A lone arginine sits on a loop in this binding site, with the rest of the surface built from helices. The target is a TolC family protein from a Rhodospirillales bacterium, possibly just one domain of it, and the binder is a nanobody.

Target: MEEATRNAWEQLKTAKNNAELLGNQANIAAEFLEFARKERTLGRRSLLDVLSGETALINSSSDAASAEIDVAIAVFTLLDAMGELDEAALTRKADMQ

Starting nanobody: QVQLVESGGGLVQPGGSLRLSCAASGFTTDDYSMGWYRQAPGKQRELVARFFRSGSTNYADSVKGRFTISGDNAKNTVYLQMNSLKPEDTAVYYCNAILLDFGPPVDFDQYWGQGTQVTVSS

Structure prediction before any mutation:
């Protein structure tokens, strides 16, 4: 009963940390792409490197978005676990009657 | 081998200043960024500031206006100037480097320093 609530709380902490790390990775990919594009205009970087940077940004942005969804799921899981705790407490009172 | 060497941590009074340094070696590419993270007891590690070779910077909201990250690209070194320090800034500060490998598949290689303690206390 309280184990499920504690597990949900740990899941939320992990999800938030992961979302921050992946959001930072997406931001970093965007900065690398900006730099690669500038170097391309100066003739110092291949088109392949720019296209690879665009792929990195797309993938990291998708991962960051998925991580934010995981945060939302973890919030709902915690709220549900808290509701099950309340239900169990009400059931114990009924059984005592 | 990528190696990160941090320095500059210590004990300081509220309102004081510290300057952290992180020197990197062993980079295999110019496609990298460096930054600082911190972790207080019982809390998750958080980004403090990041410096990009483009000259761009990124800061956590809690440190904007008080902390400044800067870099010396010729030495692969970043600095974190921390002013107006508060007790809430007490944490282990970690240097981080991220290298972008453009090879197939595109990948990010992360490296971390050992951390340096910053303590802000009366």
């Amino acid at each position: 009963m309280e184990e499920a609530t504690r597990n949900a709380w740990e899941q939320l902490k992990t999800a938030k940390n992961n979302a921050e790390l992946l959001g930072n990775q997406a931001n970093i990919a965007a900065e690398f792409l900006e730099f690669a594009r500038k170097e391309r205009t100066l003739g110092r970087r291949s088109l392949l490197d720019v296209l690879s940077g665009e792929t990195a940004l797309i993938n990291s942005s998708s991962d960051a978005a998925s991580a934010e969804i995981d945060v939302a799921i973890a919030v709902f899981t915690l709220l549900d676990a808290m509701g099950e705790l309340d239900e169990a407490a009400l059931t114990r009172k009924a059984d005592m009657q | 081998q990528v190696q990160l060497v941090e320095s500059g941590g210590g004990l300081v009074q509220p309102g004081g200043s510290l300057r952290l340094s992180c020197a990197a070696s062993g980079f295999t590419t110019d496609d990298y960024s460096m930054g600082w993270y911190r972790q207080a007891p019982g809390k998750q590690r958080e980004l403090v500031a990041r410096f990009f070779r483009s000259g761009s910077t990124n800061y956590a909201d809690s440190v904007k206006g008080r902390f400044t990250i800067s870099g010396d690209n010729a030495k692969n070194t970043v600095y974190l100037q921390m002013n107006s320090l508060k007790p809430e800034d007490t944490a282990v500060y970690y240097c981080n480097a991220i290298l972008l490998d453009f090879g197939p598949p595109v990948d990010f290689d992360q490296y971390w320093g050992q951390g340096t303690q910053v303590t802000v206390s009366s």

All structures and binding effects here come from computer prediction, not laboratory measurement. Numbering runs sequentially along each chain, without an antibody scheme. Changed residues are always the binder's, and the residues they touch are the target's. The parent sequence is the best design so far.

## Candidate 1: position 50

CDR2's Arg50 rests against target Ile28. With valine in place of Arg50, should we expect a downgrade from the parent sequence?

Result: Yes, a predicted downgrade. No reliable pose emerges. Valine suits a greasy partner but may be too short to reach this one.

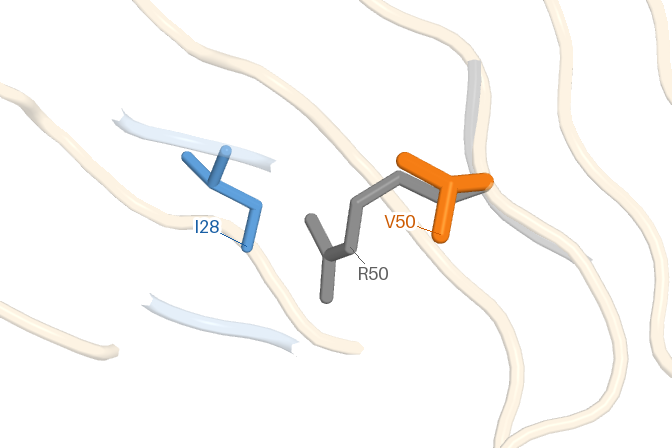
Valine in place of Arg50, overlaid on the parent pose near Ile28, with the old side chain gray, the new orange and target residues blue. Each close-up shows one of several predicted models, with close polar atoms joined by dashes; the text counts only contacts that most of the models share.

## Candidate 2: position 108

CDR3's Phe108 lies against target Gln25 and Ala29. Where does glutamate in place of Phe108 stand in predicted binding?

Result: Behind the parent sequence. The binder finds no settled position, probably because a charge is costly to bury where a nonpolar ring fits.

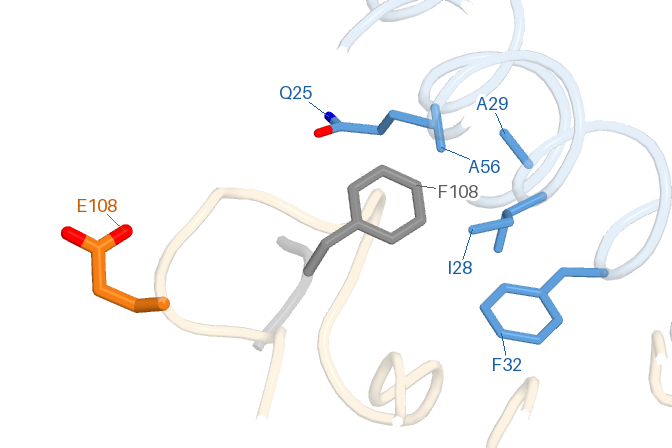
Glutamate in place of Phe108, overlaid on the parent pose near Gln25 and Ala29.

## Candidate 3: positions 56, 58 and 100

Take threonine in place of Ser56, serine in place of Asn58 and lysine in place of Leu100. In CDR2, Ser56 hydrogen-bonds to target Glu31 and Asn58 has no steady partner; CDR3's Leu100 touches target Phe32. Is the predicted effect on affinity positive, negative or null?

Result: Negative. The pose becomes uncertain. Lysine's charge on a hydrophobic patch is one suspect among three.

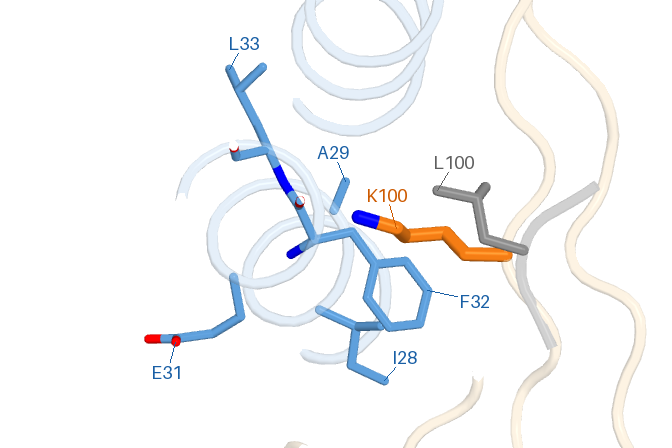
Lysine in place of Leu100, overlaid on the parent pose near Phe32.

## Candidate 4: position 56

Ser56 hydrogen-bonds to target Glu31. Is lysine in place of Ser56 a predicted downgrade?

Result: Yes, a large one, with no dependable pose. Lysine could in principle pair with glutamate, and the contacts leave the loss unexplained.

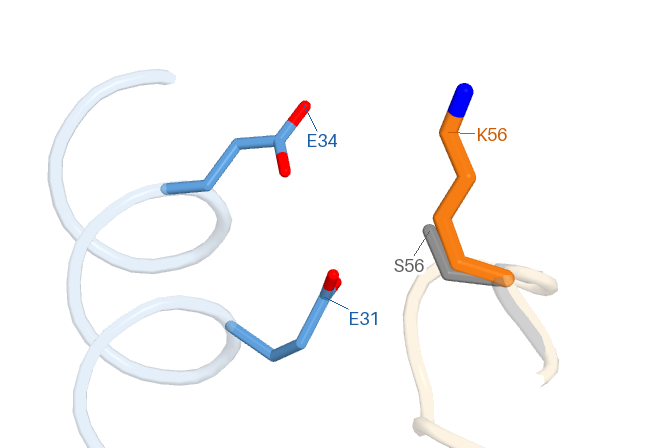
Lysine in place of Ser56, overlaid on the parent pose near Glu31 and Glu34.

## Candidate 5: positions 54, 100 and 102

Consider glycine in place of Ser54, isoleucine in place of Leu100 and serine in place of Phe102. CDR2's Ser54 grazes target Glu31 and Phe35, Leu100 meets Phe32, and CDR3's Phe102 covers target Arg45, Asp49, Ser52 and Gly53. Where is this candidate predicted to stand?

Result: Behind, without a convincing pose. Losing the broad ring at 102 is a plausible cause, though not isolated.

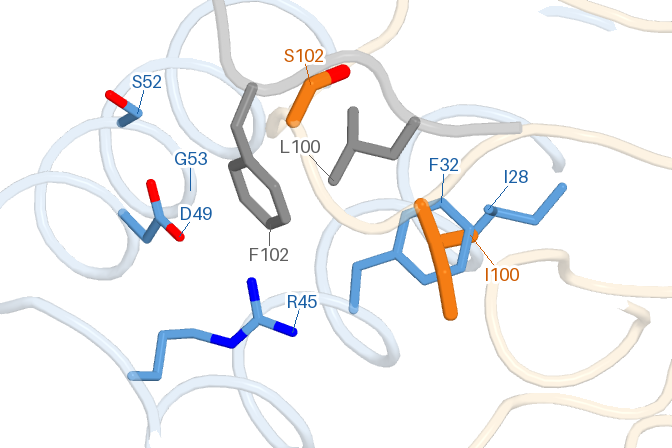
Serine in place of Phe102 and isoleucine in place of Leu100, overlaid on the parent pose near Phe32, Arg45 and Asp49.

## Candidate 6: positions 50, 52 and 100

Now take histidine in place of Arg50, tyrosine in place of Phe52 and isoleucine in place of Leu100. Arg50 touches target Ile28, CDR2's Phe52 touches Ile28 and Glu31, and Leu100 touches Phe32. Which way does predicted affinity move, if at all?

Result: Sharply upward, and this becomes the parent sequence. The pose shifts. His50 lies against target Asn24 and Ile28, Tyr52 adds hydrogen bonds to Asn24 and Asn27, and Ile100 keeps Phe32. Elsewhere, binder Tyr37 reaches target Leu21, the binder's Arg45 backbone bonds to Asn17, and Ser54 bonds to Glu31. Rings with polar groups plausibly suit asparagines beside an isoleucine, but the three changes share the credit.

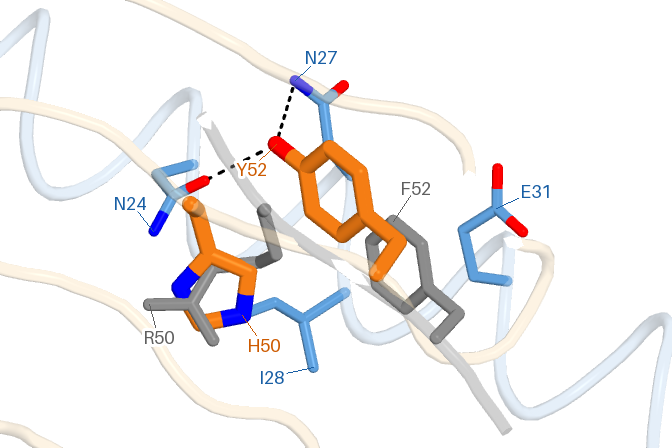
Tyrosine in place of Phe52 and histidine in place of Arg50, near Asn24, Asn27 and Ile28.

## Candidate 7: position 31

CDR1's Asp31 forms a salt bridge with target Arg45, the loop arginine, and sits near like-charged Glu39. Should valine in place of Asp31 count as a predicted downgrade?

Result: Yes, a severe one, with no trustworthy pose. The salt bridge apparently outweighs any repulsion.

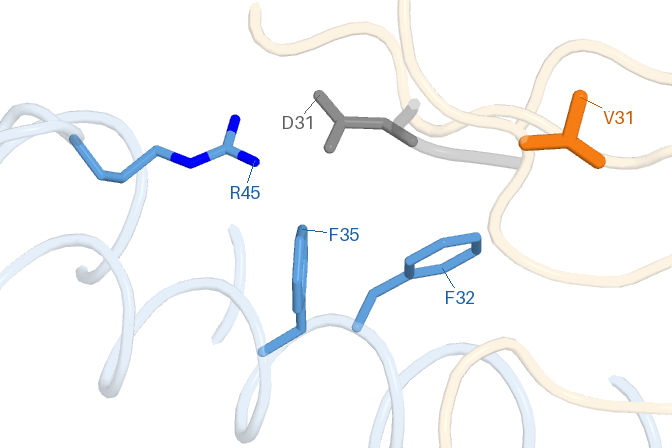
Valine in place of Asp31, overlaid on the parent pose near target Arg45.

## Candidate 8: positions 52, 100 and 106

Try phenylalanine in place of Tyr52, leucine in place of Ile100 and proline in place of Val106. Tyr52 bonds to target Asn24 and Asn27, Ile100 touches Phe32, and CDR3's Val106 touches Ser52 and Ala56. Where does predicted binding stand?

Result: Behind the parent sequence. Leu100 adds target Ala56 and Pro106 adds Thr55, but Phe52 lacks the hydroxyl for either asparagine bond, which may be the greater loss.

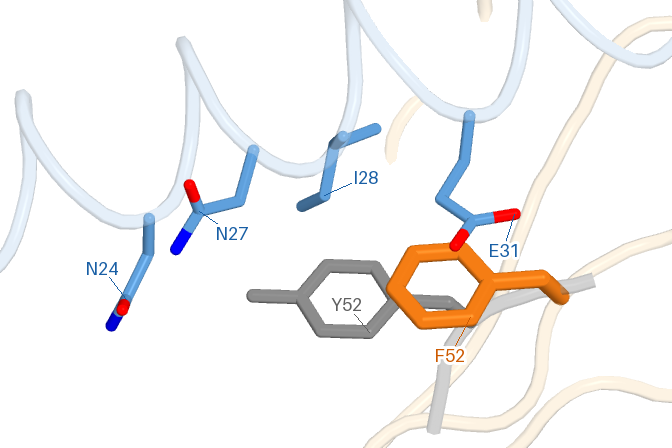
Phenylalanine in place of Tyr52, near Asn24 and Asn27.

## Candidate 9: positions 33, 54 and 102

Take phenylalanine in place of Ser33, threonine in place of Ser54 and tryptophan in place of Phe102. CDR1's Ser33 touches target Phe32, Ser54 bonds to Glu31, and Phe102 spans Arg45, Asp49, Ser52 and Gly53. Is the computed effect on affinity positive, negative or null?

Result: Negative. The binder docks differently: Phe33 meets target Glu31, Phe32 and Phe35, Thr54 bonds to Glu39, and Trp102 touches only Phe32 and Asp49. Added bulk may prevent the earlier fit.

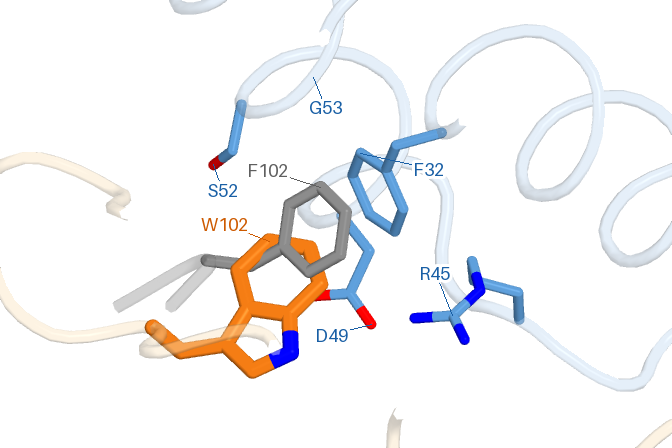
Tryptophan in place of Phe102, near target Phe32, Arg45 and Asp49.

## Candidate 10: position 106

Val106 sits against target Ser52 and Ala56. Is proline in place of Val106, on its own, a predicted downgrade?

Result: No, an upgrade, and it is carried forward. Proline keeps both contacts and adds target Thr55, while binder Arg53 gains a backbone bond to Glu31. The compact ring may also stiffen CDR3. Candidate 8's loss therefore probably comes from its other changes.

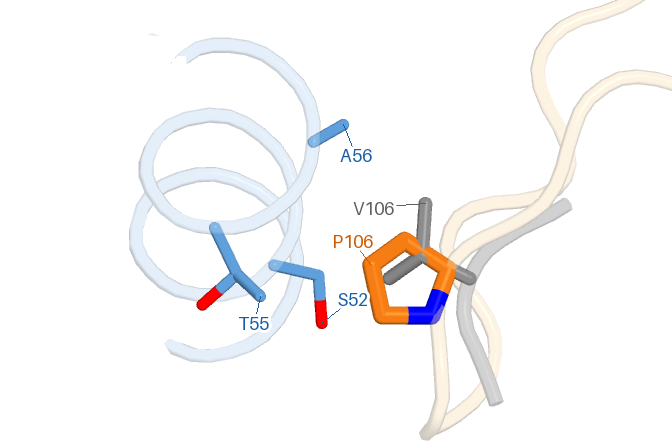
Proline in place of Val106, near Ser52, Thr55 and Ala56.

## Candidate 11: positions 31, 52 and 100

Consider threonine in place of Asp31, glutamate in place of Tyr52 and valine in place of Ile100. Asp31 pairs with target Arg45, Tyr52 engages Asn24, Asn27 and Ile28, and Ile100 meets Phe32. Where is this candidate expected to stand?

Result: Far behind, with no credible pose. A salt bridge, a ring and some hydrophobic bulk vanish together, and any could matter.

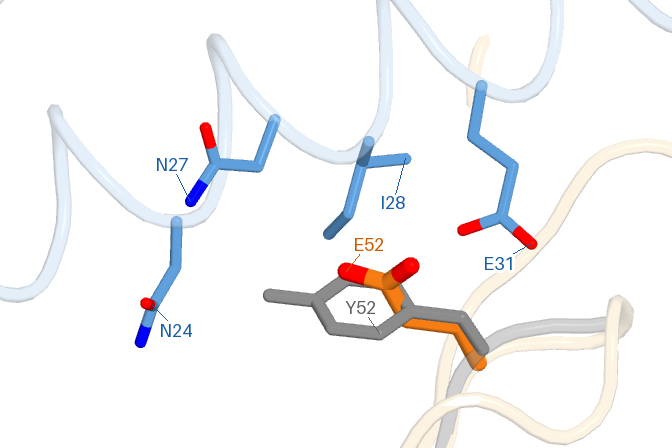
Glutamate in place of Tyr52, near Asn24, Asn27 and Ile28.

## Candidate 12: positions 33, 52 and 106

Take alanine in place of Ser33, phenylalanine in place of Tyr52 and valine in place of Pro106. Ser33 now only brushes target Ile28 and Phe32, Tyr52 bonds to Asn24 and Asn27, and Pro106 covers Ser52, Thr55 and Ala56. What is the predicted effect on affinity?

Result: Strongly negative. Ala33 meets target Phe32, but Val106 gives up Thr55, Phe52 loses both asparagine bonds, and His50 leaves Asn24. Undoing proline's gain and weakening this polar network probably both hurt.

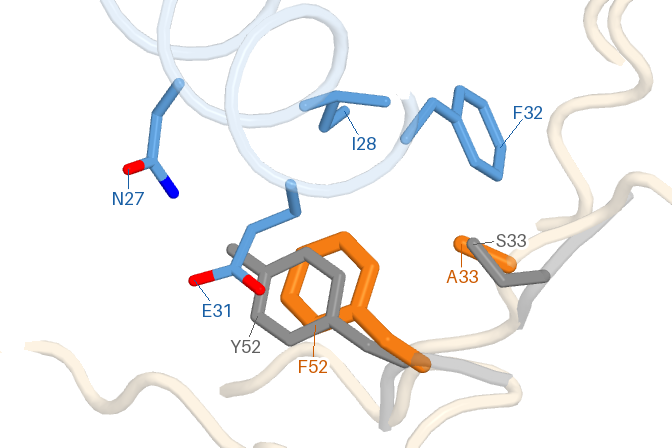
Phenylalanine in place of Tyr52 and alanine in place of Ser33, with the old binder overlaid on the new pose near Asn27, Ile28 and Phe32.

## Candidate 13: position 32

CDR1's Tyr32 only skims target Phe32. Is histidine in place of Tyr32 a predicted downgrade?

Result: No, essentially a lateral move, and the parent sequence stays. Histidine is equally peripheral. Hydrogen bonds from His50 to target Asn24 and Arg53 to Glu31 disappear at no evident cost.

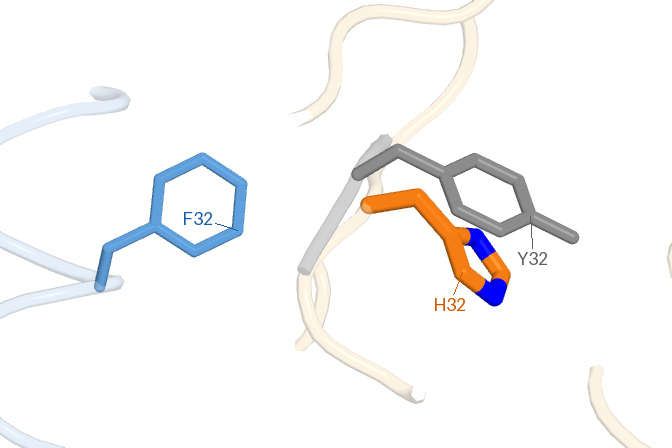
Histidine in place of Tyr32, near target Phe32.

## Candidate 14: positions 32, 104 and 110

Combine histidine in place of Tyr32, methionine in place of Pro104 and asparagine in place of Gln110. Tyr32 skims target Phe32; in CDR3, Pro104 has no steady partner and Gln110 grazes Gln25. Where does predicted binding stand?

Result: Ahead, and all three changes enter the parent sequence. Met104 reaches target Ser52, His32 stays peripheral and Asn110 makes no lasting contact. Binder Arg53 trades its Glu31 bond for a salt bridge with Glu39, despite nearing target Arg45, and Ser54 meets Phe35. Since histidine alone is neutral, the CDR3 changes are likelier contributors, perhaps through methionine's reach.

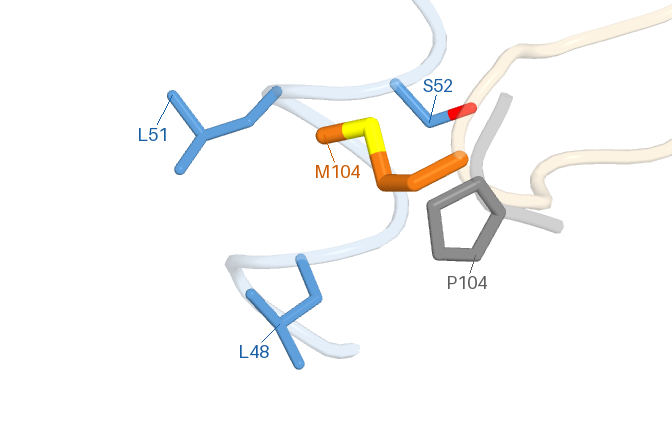
Methionine in place of Pro104, near Leu48, Leu51 and Ser52.

## Candidate 15: positions 54, 59 and 108

Try aspartate in place of Ser54, tryptophan in place of Tyr59 and methionine in place of Phe108. Ser54 bonds to target Glu31 and touches Phe35, CDR2's Tyr59 brushes Glu20, and Phe108 covers Gln25, Ala29 and Phe32. Is the modelled effect on affinity positive, negative or null?

Result: Strongly negative, with the pose unresolved. Aspartate may repel target Glu31, and methionine lacks a flat face for packing; their effects cannot be separated.

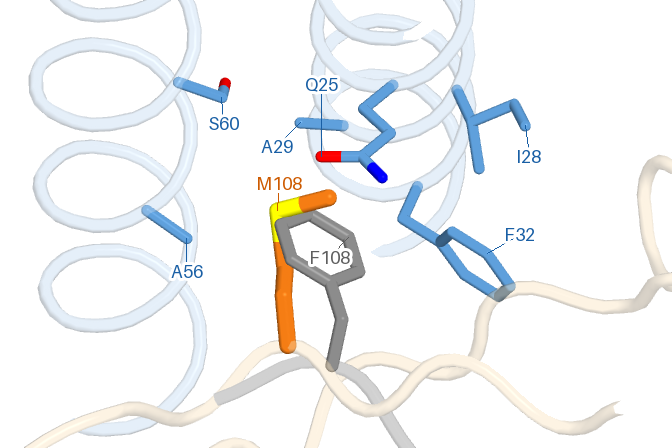
Methionine in place of Phe108, near Gln25, Ala29 and Phe32.

## Candidate 16: positions 54, 102 and 103

Take valine in place of Ser54, lysine in place of Phe102 and glutamine in place of Gly103. Ser54 bonds to target Glu31, Phe102 spans Arg45, Asp49, Ser52 and Gly53, and CDR3's Gly103 bonds through its backbone to Ser52. Should we expect a downgrade?

Result: Yes, a large predicted one. Lys102 forms a salt bridge with target Asp49 but approaches like-charged Arg45. Val54 loses steady contact, and Gln103 only grazes Ser52. One new ion pair apparently cannot repay these losses.

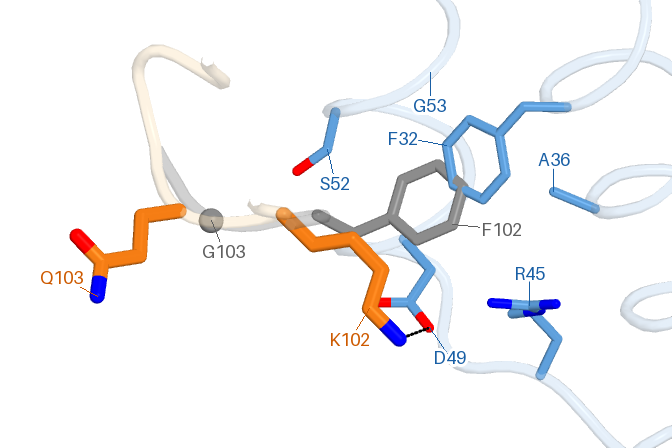
Lysine in place of Phe102 and glutamine in place of Gly103, near target Arg45, Asp49 and Ser52.

## Candidate 17: positions 52, 102 and 108

Consider aspartate in place of Tyr52, tryptophan in place of Phe102 and tyrosine in place of Phe108. Tyr52 engages target Asn24, Asn27, Ile28 and Glu31; Phe102 covers Arg45 and its neighbors; Phe108 covers Gln25, Ala29 and Phe32. Where is this candidate predicted to stand?

Result: Far behind, with no firm pose. An acid beside target Glu31 looks unfavorable, though either larger ring could also interfere.

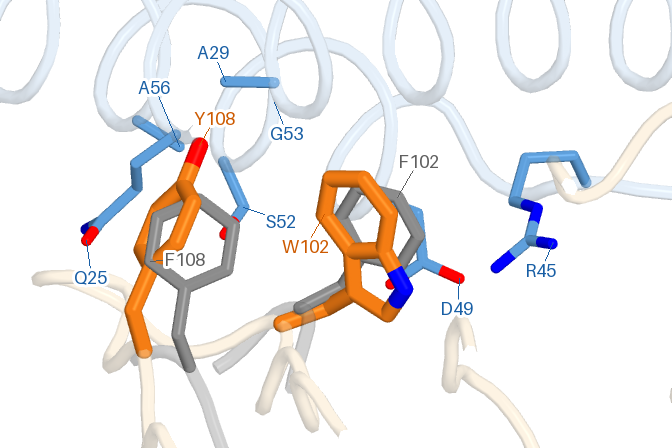
Tryptophan in place of Phe102 and tyrosine in place of Phe108, near target Gln25, Ala29, Arg45 and Asp49.

## Candidate 18: position 52

Tyr52 bonds to target Asn24 and Asn27 and lies against Ile28 and Glu31. With arginine in place of Tyr52, is the predicted effect on affinity positive, negative or null?

Result: Strongly negative. Arginine keeps only target Glu31, and Phe102 slips off target Arg45. Opposite charge seems a poor substitute for a ring that both packs and hydrogen-bonds.

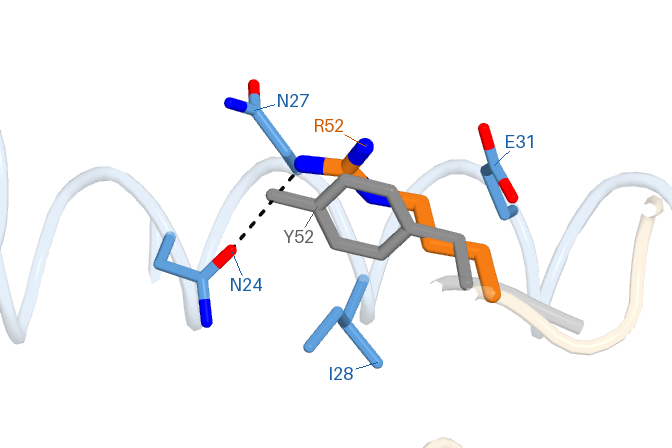
Arginine in place of Tyr52, near Asn24, Asn27, Ile28 and Glu31.

## Candidate 19: position 108

Phe108 covers target Gln25, Ala29 and Phe32. Is tryptophan in place of Phe108 a predicted downgrade?

Result: No, a lateral move, so the parent sequence stays. Tryptophan adds target Ile28 while Pro106 loses Ser52, and the two may cancel.

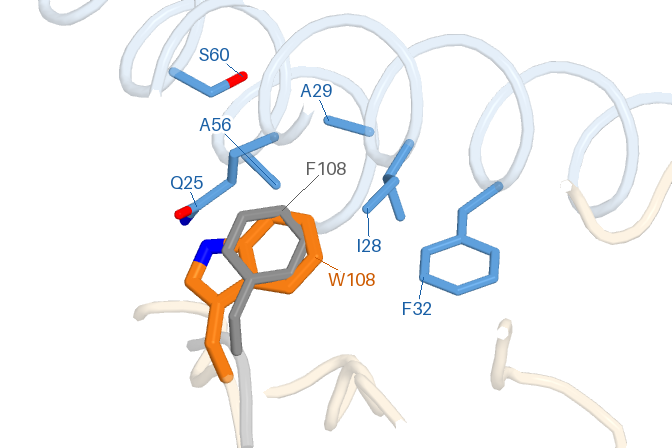
Tryptophan in place of Phe108, near Gln25, Ile28, Ala29 and Phe32.

## What the target asks for

The best design is candidate 14, with a confidently modelled interface and far better predicted binding than the start. It carries His32, His50, Tyr52, Ile100, Met104, Pro106 and Asn110.

Final nanobody: QVQLVESGGGLVQPGGSLRLSCAASGFTTDDHSMGWYRQAPGKQRELVAHFYRSGSTNYADSVKGRFTISGDNAKNTVYLQMNSLKPEDTAVYYCNAILIDFGMPPDFDNYWGQGTQVTVSS

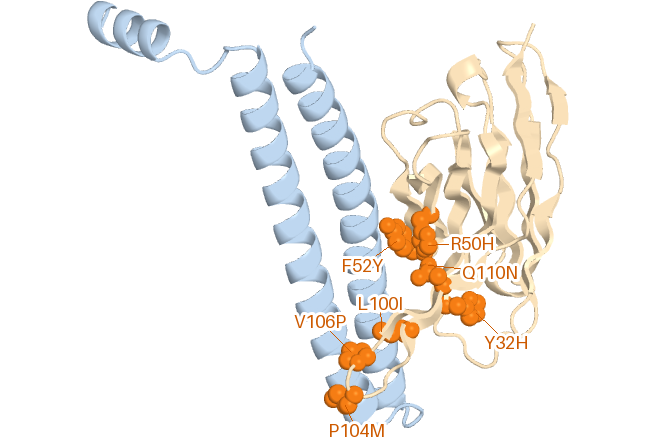
The final complex, with the target pale blue, the binder pale orange and side chains differing from the start as orange spheres.

The predictions favor an acid at binder position 31 facing target Arg45. In CDR2 they favor tyrosine at 52, bonding to target Asn24 and Asn27, with His50 beside it over Ile28 and a small hydrogen-bonding serine at 54 facing Glu31.

In CDR3 they favor nonpolar packing: isoleucine at 100 on target Phe32, phenylalanine at 102 between Arg45 and Gly53, proline at 106 on Thr55 and Ala56, and phenylalanine or tryptophan at 108. Methionine at 104 may help, though it is never tested alone.

They disfavor valine at 31 or 50, lysine at 56, glutamate at 108 and arginine at 52. Every candidate that replaces Tyr52 or Phe102 falls behind, mostly alongside other changes, so the predictions favor keeping both rings even where a new charge seems to have a partner waiting.